Shaping a nanobody for a carrier domain-containing protein

Target, a carrier domain-containing protein from Myxococcia: MIDPVTLSWYTMSTSKTKTNETDSPLLIMVEHMDRDQTIQKIKEIIAETSKLGINADEVGDEPNVVTRLGLQSTQILEITVELENEFGIEFEDTEITEELWTSVGSLADGITAKKG

Starting nanobody binder, numbered sequentially along its chain: QVQLQESGGGLVQAGGSLTLSCAVSGLTSSNAYLGWFRQAPGKEREFVAAIHRRYGLTYYTDSVKGRFTISRDNAKNTVFLQMNSLKPEDTAVYYCAATYVYSLRGIYIVESYAYWGQGTQVTVSS

In silico complex, binder last:
Amino acid sequence: MIDPVTLSWYTMSTSKTKTNETDSPLLIMVEHMDRDQTIQKIKEIIAETSKLGINADEVGDEPNVVTRLGLQSTQILEITVELENEFGIEFEDTEITEELWTSVGSLADGITAKKG
Amino acid sequence: QVQLQESGGGLVQAGGSLTLSCAVSGLTSSNAYLGWFRQAPGKEREFVAAIHRRYGLTYYTDSVKGRFTISRDNAKNTVFLQMNSLKPEDTAVYYCAATYVYSLRGIYIVESYAYWGQGTQVTVSS
């Protein structure tokens, strides 16, 4: 498993979309965490931080993740802090919304948008 | 440079109340934790309470839950510990501490905190 510190060393501007790219698939992975990898990490953080006694797979991909897991507002904020820390981002207060928290996919898209 | 200065310690009778203050300067990130630790004679420094600077999330050791309240006033860069229903067991030097540690497990650990005040003595007489 590639640890986050190693990944951060490869944040530089290489580059290009896959349409023109012939370079190593490994180099492309190091530059950008793909959406599935982001979703898996989000699930791990939710499972660990919520203390519900569930594993990452049990978090699920279905909508209404807050209601489905019974997450309370303090748990949502704790998970938000852990996500910000893991991905090196900071959400604006106006971005911490029900729309962001619709699903782990919504969270992944929000995180990707903050990273630029 | 981050600097922390505690005040408000003193002698108080059991059952009494006391408010500790910690003036914080130089802390640049809002994604930081501010905490109170204490050290009784002959014992190791132990976690009492912590608050997230931005989100205001609070955490307490079990022995102080319901009696102590941590709070902050970000406009004044001050952290408070309101201590009610004090017991002789609460007698200790109380330290204010700060960390940029980005893990919830780290907020309870003395070694995670990079910045410390000088401490203020709280003595609870029986």
């Amino acid at each position: 498993m590639i640890d986050p510190v190693t990944l951060s060393w490869y944040t530089m501007s290489t580059s290009k979309t896959k349409t023109n790219e012939t370079d190593s698939p490994l180099l492309i992975m190091v530059e950008h965490m793909d959406r599935d990898q982001t979703i898996q990490k989000i699930k791990e953080i939710i499972a660990e931080t919520s203390k519900l006694g569930i594993n990452a797979d049990e978090v699920g991909d279905e909508p209404n993740v807050v209601t489905r897991l019974g997450l309370q507002s303090t748990q949502i904020l704790e998970i938000t802090v852990e996500l910000e820390n893991e991905f090196g981002i900071e959400f604006e207060d106006t971005e911490i919304t029900e729309e962001l928290w619709t699903s782990v996919g919504s969270l992944a898209d929000g995180i990707t948008a903050k990273k630029g | 440079q981050v600097q922390l200065q505690e005040s408000g310690g003193g002698l108080v009778q059991a059952g009494g109340s006391l408010t500790l203050s910690c003036a914080v300067s130089g802390l640049t990130s809002s994604n930081a934790y501010l905490g109170w630790f204490r050290q009784a004679p002959g014992k190791e420094r132990e976690f009492v309470a912590a608050i997230h600077r931005r989100y205001g999330l609070t955490y307490y050791t079990d022995s102080v839950k319901g009696r102590f309240t941590i709070s902050r006033d970000n406009a004044k860069n001050t952290v408070f510990l309101q201590m009610n229903s004090l017991k002789p067991e609460d007698t200790a030097v109380y330290y204010c501490a700060a960390t940029y540690v980005y893990s919830l497990r780290g907020i309870y650990i003395v070694e995670s905190y990079a910045y410390w005040g000088q401490g203020t003595q709280v003595t609870v007489s029986s």

Every structure and outcome here is a computed prediction, untested by experiment.

1. The binder's Y102, in CDR3, rests against target N85 and hydrogen-bonds to it through its own backbone. Give me a call on Y102N: keep, cut, or indifferent? Result: Keep; predicted binding improves, and this becomes the working design. The smaller asparagine lies against target V81 and N85 without that bond, while binder S29 gains a hydrogen bond to target E90. Shedding the ring may let the loops settle more comfortably.

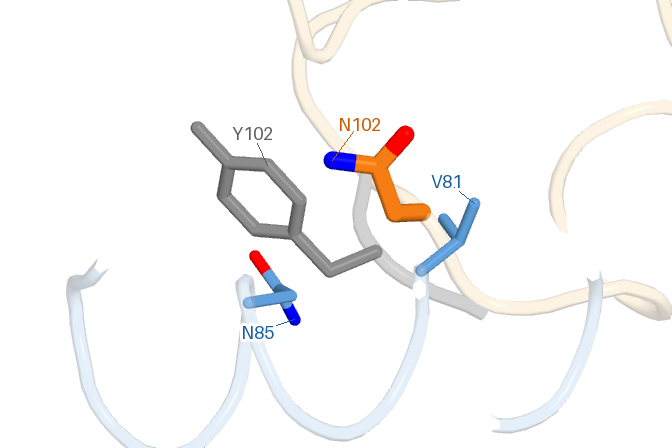
Y102N beside target V81 and N85, with the old side chain gray, the new one orange and target residues blue. Here and below, any dashes link polar atoms that lie close in one sampled model; the text follows the consensus of the predictions, so the two can differ.

2. In CDR2, binder Y55 contacts target L77, V81, E84 and I96, and hydrogen-bonds to E84. Would you estimate that Y55K improves, impairs, or maintains binding? Result: Likely impairs, severely, so Y55 stays. No reliable binding arrangement emerges. Lysine could complement nearby acids, but probably cannot replace a ring on this largely hydrophobic patch.

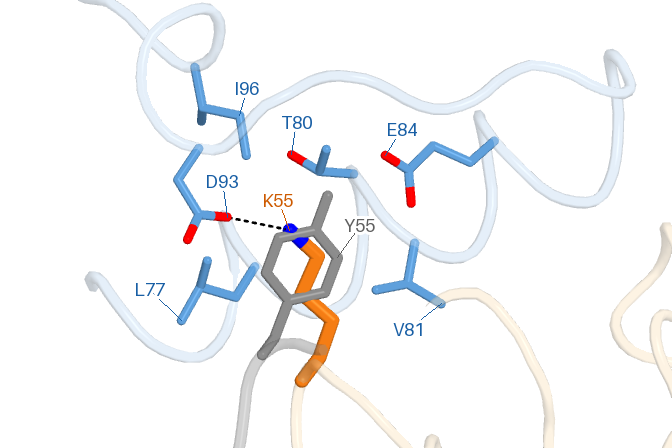
Y55K with target L77, V81, E84, D93 and I96.

3. Binder Y100, in CDR3, has no consistent target contact. Rank Y100I against the working design: which binds more strongly? Result: Neither; they look about equivalent in the prediction, and Y100 stays. Isoleucine also finds no lasting partner. At target E90, a new salt bridge from binder R54 may offset a lost hydrogen bond from binder S29.

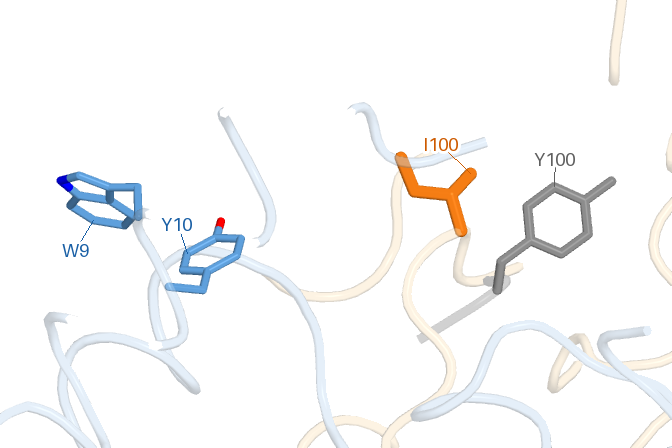
Y100I with target W9 and Y10.

4. Binder G56, in CDR2, makes no lasting contact with the target. What is your call on G56S: keep, cut, or indifferent? Result: Keep; modelled binding improves, and S56 joins the working design. Serine only grazes target L77, too little to explain the gain. It might restrain a loop that glycine leaves flexible.

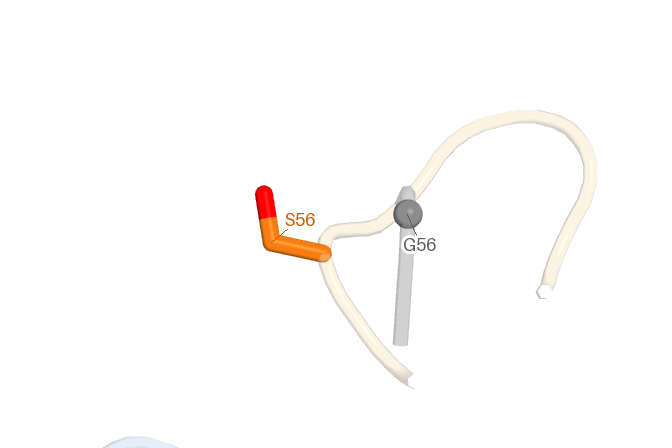
The G56S site on the binder.

5. Next door, binder L57 leans on L77 and E78 in a target helix. Does L57A improve, impair, or maintain binding? Result: Likely impairs, greatly, and L57 remains. The variant has no convincing placement on the target. Alanine's methyl group is presumably too short to cover the surface that leucine reaches.

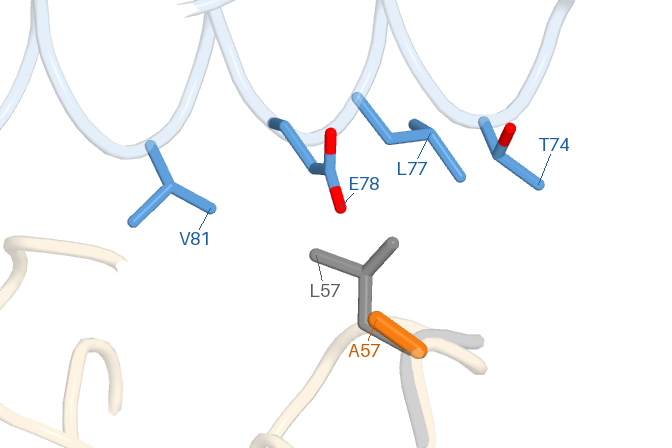
L57A with target T74, L77, E78 and V81.

6. Binder Y33, in CDR1, brushes target V81, while binder I107, in CDR3, has no stable contact. Binder R54, in CDR2, forms salt bridges with target E84 and D93 and a hydrogen bond to the F91 backbone. Which binds more strongly, the working design or a variant with Y33F, R54K and I107V? Result: The variant is predicted to be far stronger, and all three mutations carry forward. K54 keeps the E84 and F91 links but loses D93; F33 and V107 make no steady contact. Binder Y55 gains target T80, binder V101 gains target V81, and the binder's S30 backbone bonds to target E90. Target N85 loses a hydrogen bond from binder N31 and packing from binder N102. These conservative changes may improve the overall fit, but none can be credited alone.

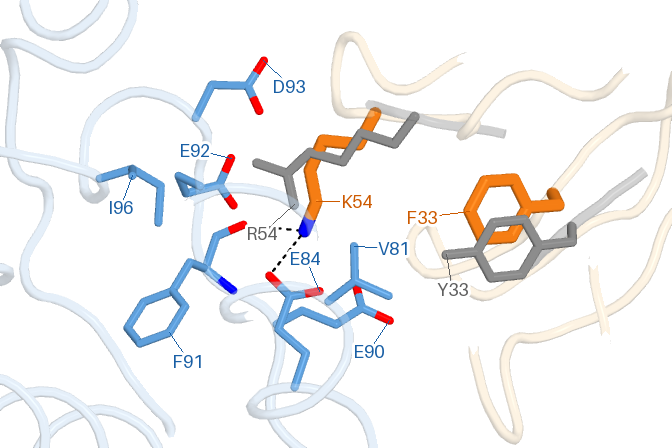
R54K and Y33F with target V81, E84, F91 and D93.

7. Binder Y55 now covers target L77, T80, V81, E84 and I96, still hydrogen-bonding to E84. Make the call on Y55R: keep, cut, or indifferent? Result: Cut; predicted binding worsens sharply. Arginine forms salt bridges with target E84 and D93 and bonds to the F91 backbone, but the ring's packing disappears, as do bonds from binder S29 and S30 to target E90. Charge pairing apparently cannot repay those losses.

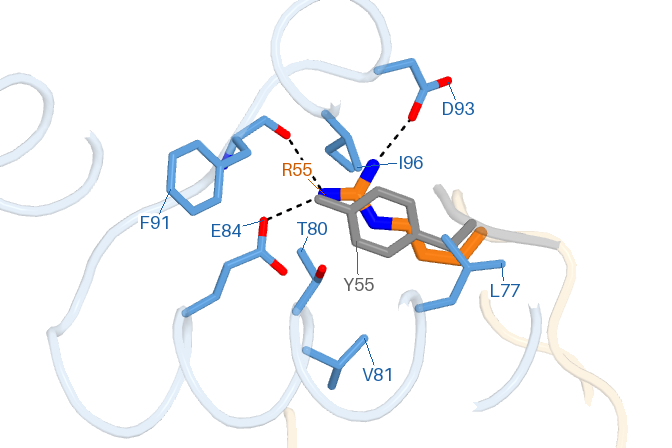
Y55R with target L77, V81, E84, F91 and D93.

8. Binder L57 sits against target T74, L77 and E78. What is your estimate for L57Y: does it improve, impair, or maintain binding? Result: Likely impairs, by a wide margin, so leucine stays. No dependable complex is predicted. With alanine also faring badly, the site seems to need leucine's size and shape.

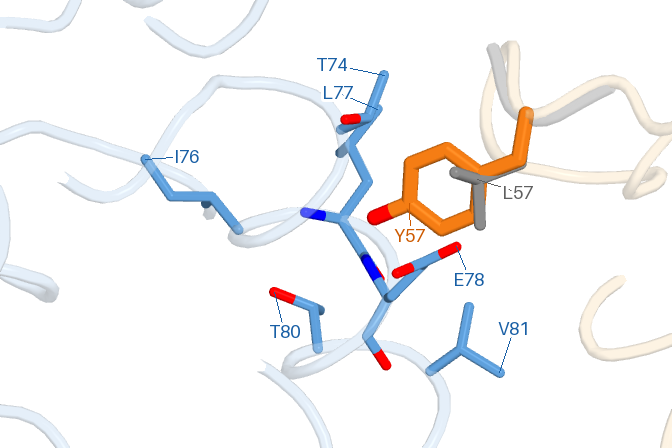
L57Y with target T74, L77, E78 and V81.

9. Binder S30, in CDR1, hydrogen-bonds to target E90, and binder Y59, in CDR2, to target E78. Binder L104, in CDR3, nestles against target E78, V81 and E82, its backbone bonding to E82. Rank S30K, Y59R and L104Y together against the working design: which is stronger? Result: The working design is predicted to bind far more strongly and stands. K30 only skims E90, R59 has no stable partner, and Y104 keeps just the E78 packing and backbone bond. Binder N31 and F33 gain contacts, but apparently too little to compensate. The blame cannot be divided among the mutations.

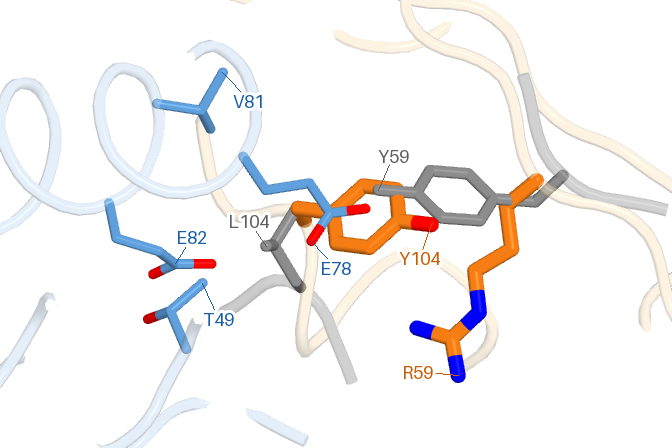
L104Y and Y59R with target T49, E78, V81 and E82.

10. Take binder L104 alone, lying across target E78, V81 and E82. Give me a call on L104R: keep, cut, or indifferent? Result: Cut; computed binding is much worse. Arginine keeps the backbone bond and adds a salt bridge to E78, but stops packing against V81 and E82 and approaches the target's positive K51. Repulsion and lost packing probably outweigh the new bridge.

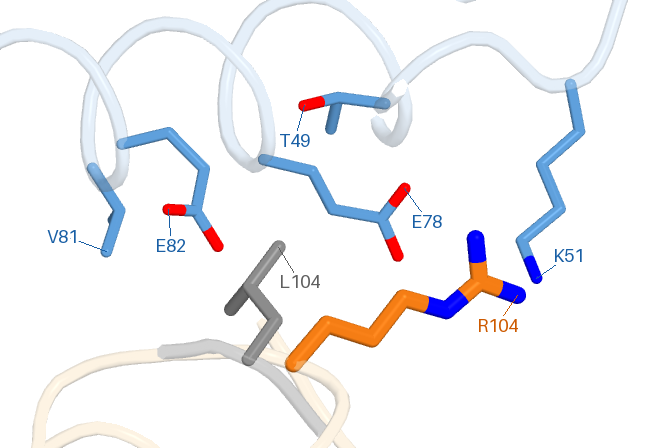
L104R with target K51, E78, V81 and E82.

11. Binder Y55 and L104 both press on the target helix around V81, and binder S56 grazes target L77. Do Y55R, S56E and L104Y together improve, impair, or maintain binding? Result: They likely impair it greatly, and none is kept. R55 bridges to target E84 and D93 but packs only against V81, while binder K54 trades target E84 for E90. E56 still just grazes L77, and Y104 moves its packing to target T49. Y55R, damaging alone, could be enough to explain this.

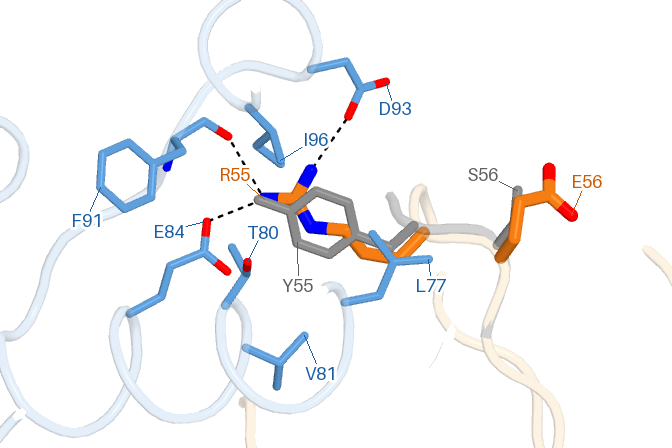
Y55R and S56E with target L77, V81, E84 and D93.

12. The ring of binder Y55 spans the patch between target L77 and I96 and bonds to target E84. Rank Y55V against the working design: which binds more strongly? Result: The working design, by a large predicted margin, so it stays. The variant finds no trustworthy docking position. Hydrophobicity alone seems insufficient, since valine lacks tyrosine's reach and hydroxyl.

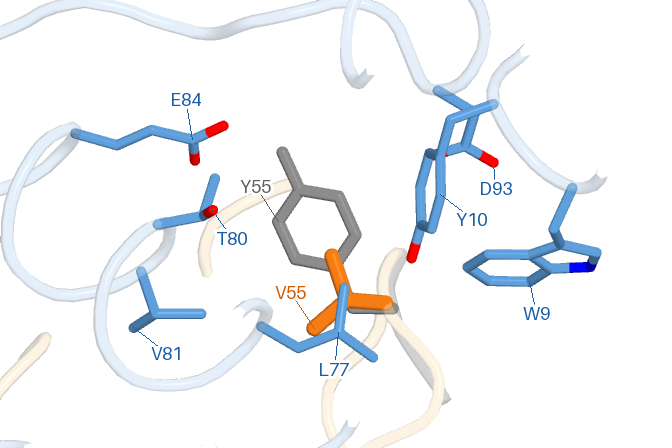
Y55V with target L77, T80, V81 and E84.

13. Binder N31, in CDR1, hydrogen-bonds to the backbone of target V81. Your call on N31R: keep, cut, or indifferent? Result: Cut; predicted binding worsens. Arginine bonds to the target's E84 backbone and lies against E90, and binder N102 gains hydrogen bonds. However, binder S29 and S30 lose bonds to target E90, and binder H52 leaves target V81. The longer side chain may unsettle its neighbours.

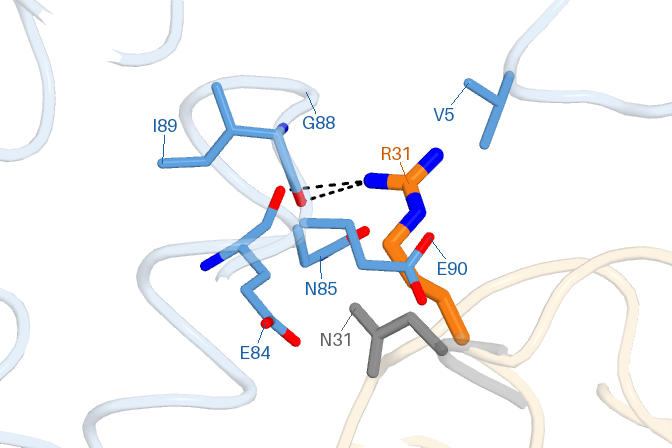
N31R with target E84, N85, I89 and E90.

14. Binder Y59 hydrogen-bonds to target E78. Would you expect Y59H to improve, impair, or maintain binding? Result: Likely impairs, heavily, so Y59 stays. Histidine makes no lasting contact, and binder N31 and V101 lose their hold on target V81 as N31 moves to target E84 and E90. The shorter ring probably cannot reach the acid that tyrosine's hydroxyl meets.

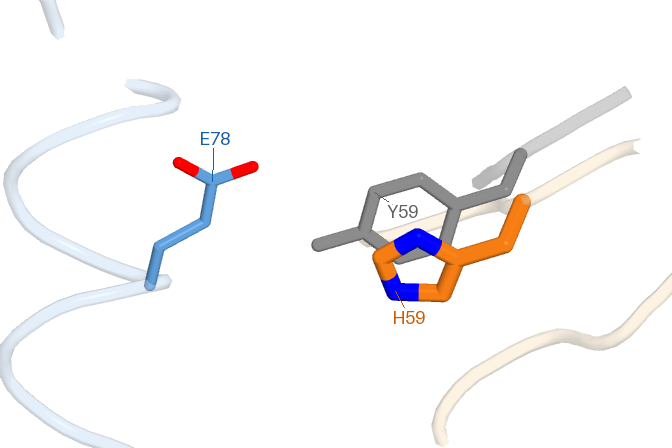
Y59H with target E78.

15. Binder K54 links to target E84 and F91, while binder Y55 and L57 cover the helix around target L77. Which ranks higher for binding, the working design or one with K54R, Y55S and L57T? Result: The working design is modelled as far stronger and is retained. The variant cannot be placed with confidence. Arginine at 54 docks in earlier designs, so the small polar replacements at 55 and 57 are likelier culprits, though neither is isolated.

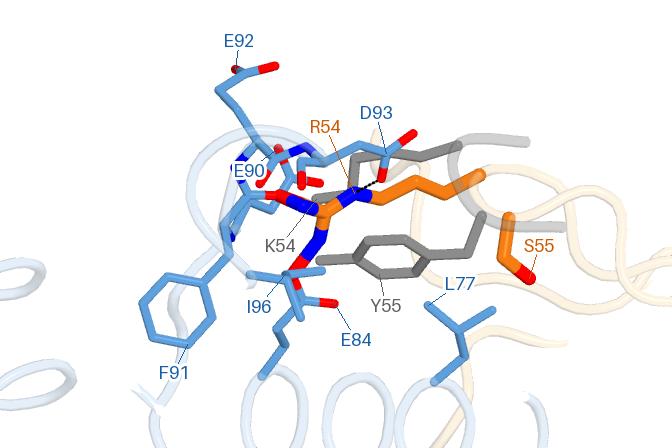
K54R and Y55S with target L77, E84, F91 and D93.

16. Binder K54 pairs with target E84 and bonds to F91, binder S56 brushes target L77, and the binder's N102 backbone bonds to target N85. Call K54G, S56D and N102I as a set: keep, cut, or indifferent? Result: Cut; expected binding falls steeply, with no credible bound arrangement. Removing a positive charge and adding a negative one plausibly suits this acidic surface poorly, though N102I may contribute too.

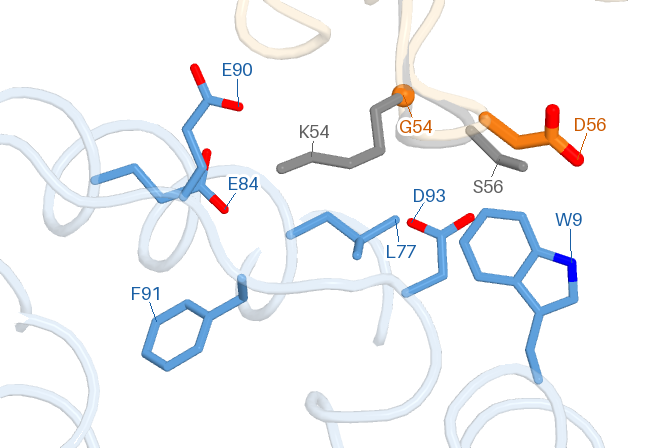
K54G and S56D with target L77, E84, E90 and D93.

17. Binder S30 and Y59 hydrogen-bond to target E90 and E78 respectively, and binder S56 lightly touches target L77. In your estimate, do S30L, S56G and Y59S improve, impair, or maintain binding? Result: They likely impair it severely and are dropped. None of the new residues holds a contact, and the binder shifts on the target. Losing polar anchors while undoing the helpful G56S probably adds up, in unknown shares.

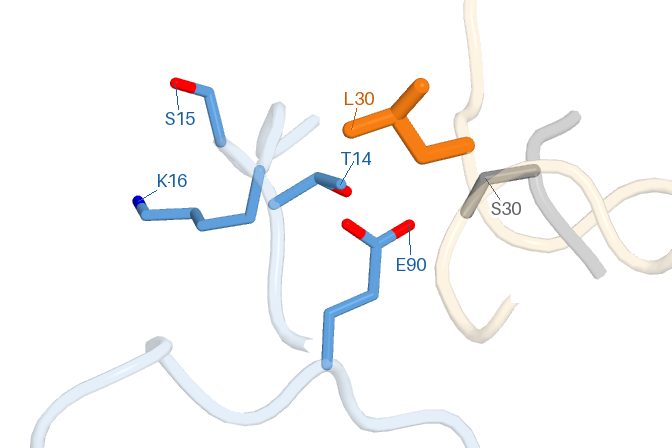
S30L with target T14, S15, K16 and E90.

18. Binder S30 bonds to target E90, while binder Y55 and L57 flank target L77. Rank S30A, Y55G and L57R together against the working design: which binds more strongly? Result: The working design is predicted to be much stronger and remains. The variant yields no reliable complex, plausibly because both CDR2 packing side chains are gone, although the individual effects cannot be separated.

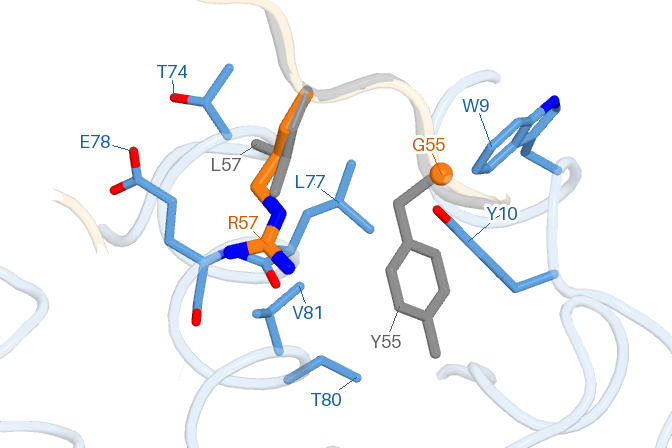
Y55G and L57R with target T74, L77, E78 and V81.

The best design overall comes from round 6 and carries Y33F, R54K, G56S, Y102N and I107V. It is predicted to bind far better than the start, with a confidently modelled interface.

Final sequence: QVQLQESGGGLVQAGGSLTLSCAVSGLTSSNAFLGWFRQAPGKEREFVAAIHRKYSLTYYTDSVKGRFTISRDNAKNTVFLQMNSLKPEDTAVYYCAATYVNSLRGVYIVESYAYWGQGTQVTVSS

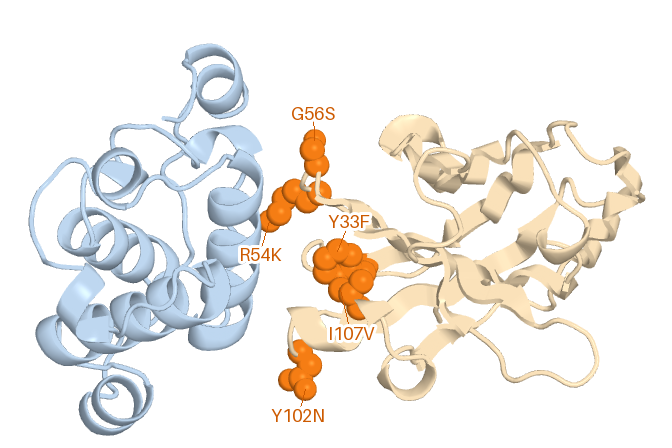
The final complex, with the target pale blue, the binder pale orange and side chains that differ from the start as orange spheres.

The predictions favor a binder that covers the target helix around L77 and V81 with well-fitted side chains: tyrosine at binder position 55 and leucines at 57 and 104, supported by H52 and V101. Around that core they favor polar links, from binder Y59 to target E78, binder K54 to target E84 and F91, and binder S29 and S30 to target E90. Modest polar residues suit binder positions 31, 56 and 102. They argue against shrinking Y55 or Y59, resizing L57, or trading core packing for positive charge, however inviting the target's acids look.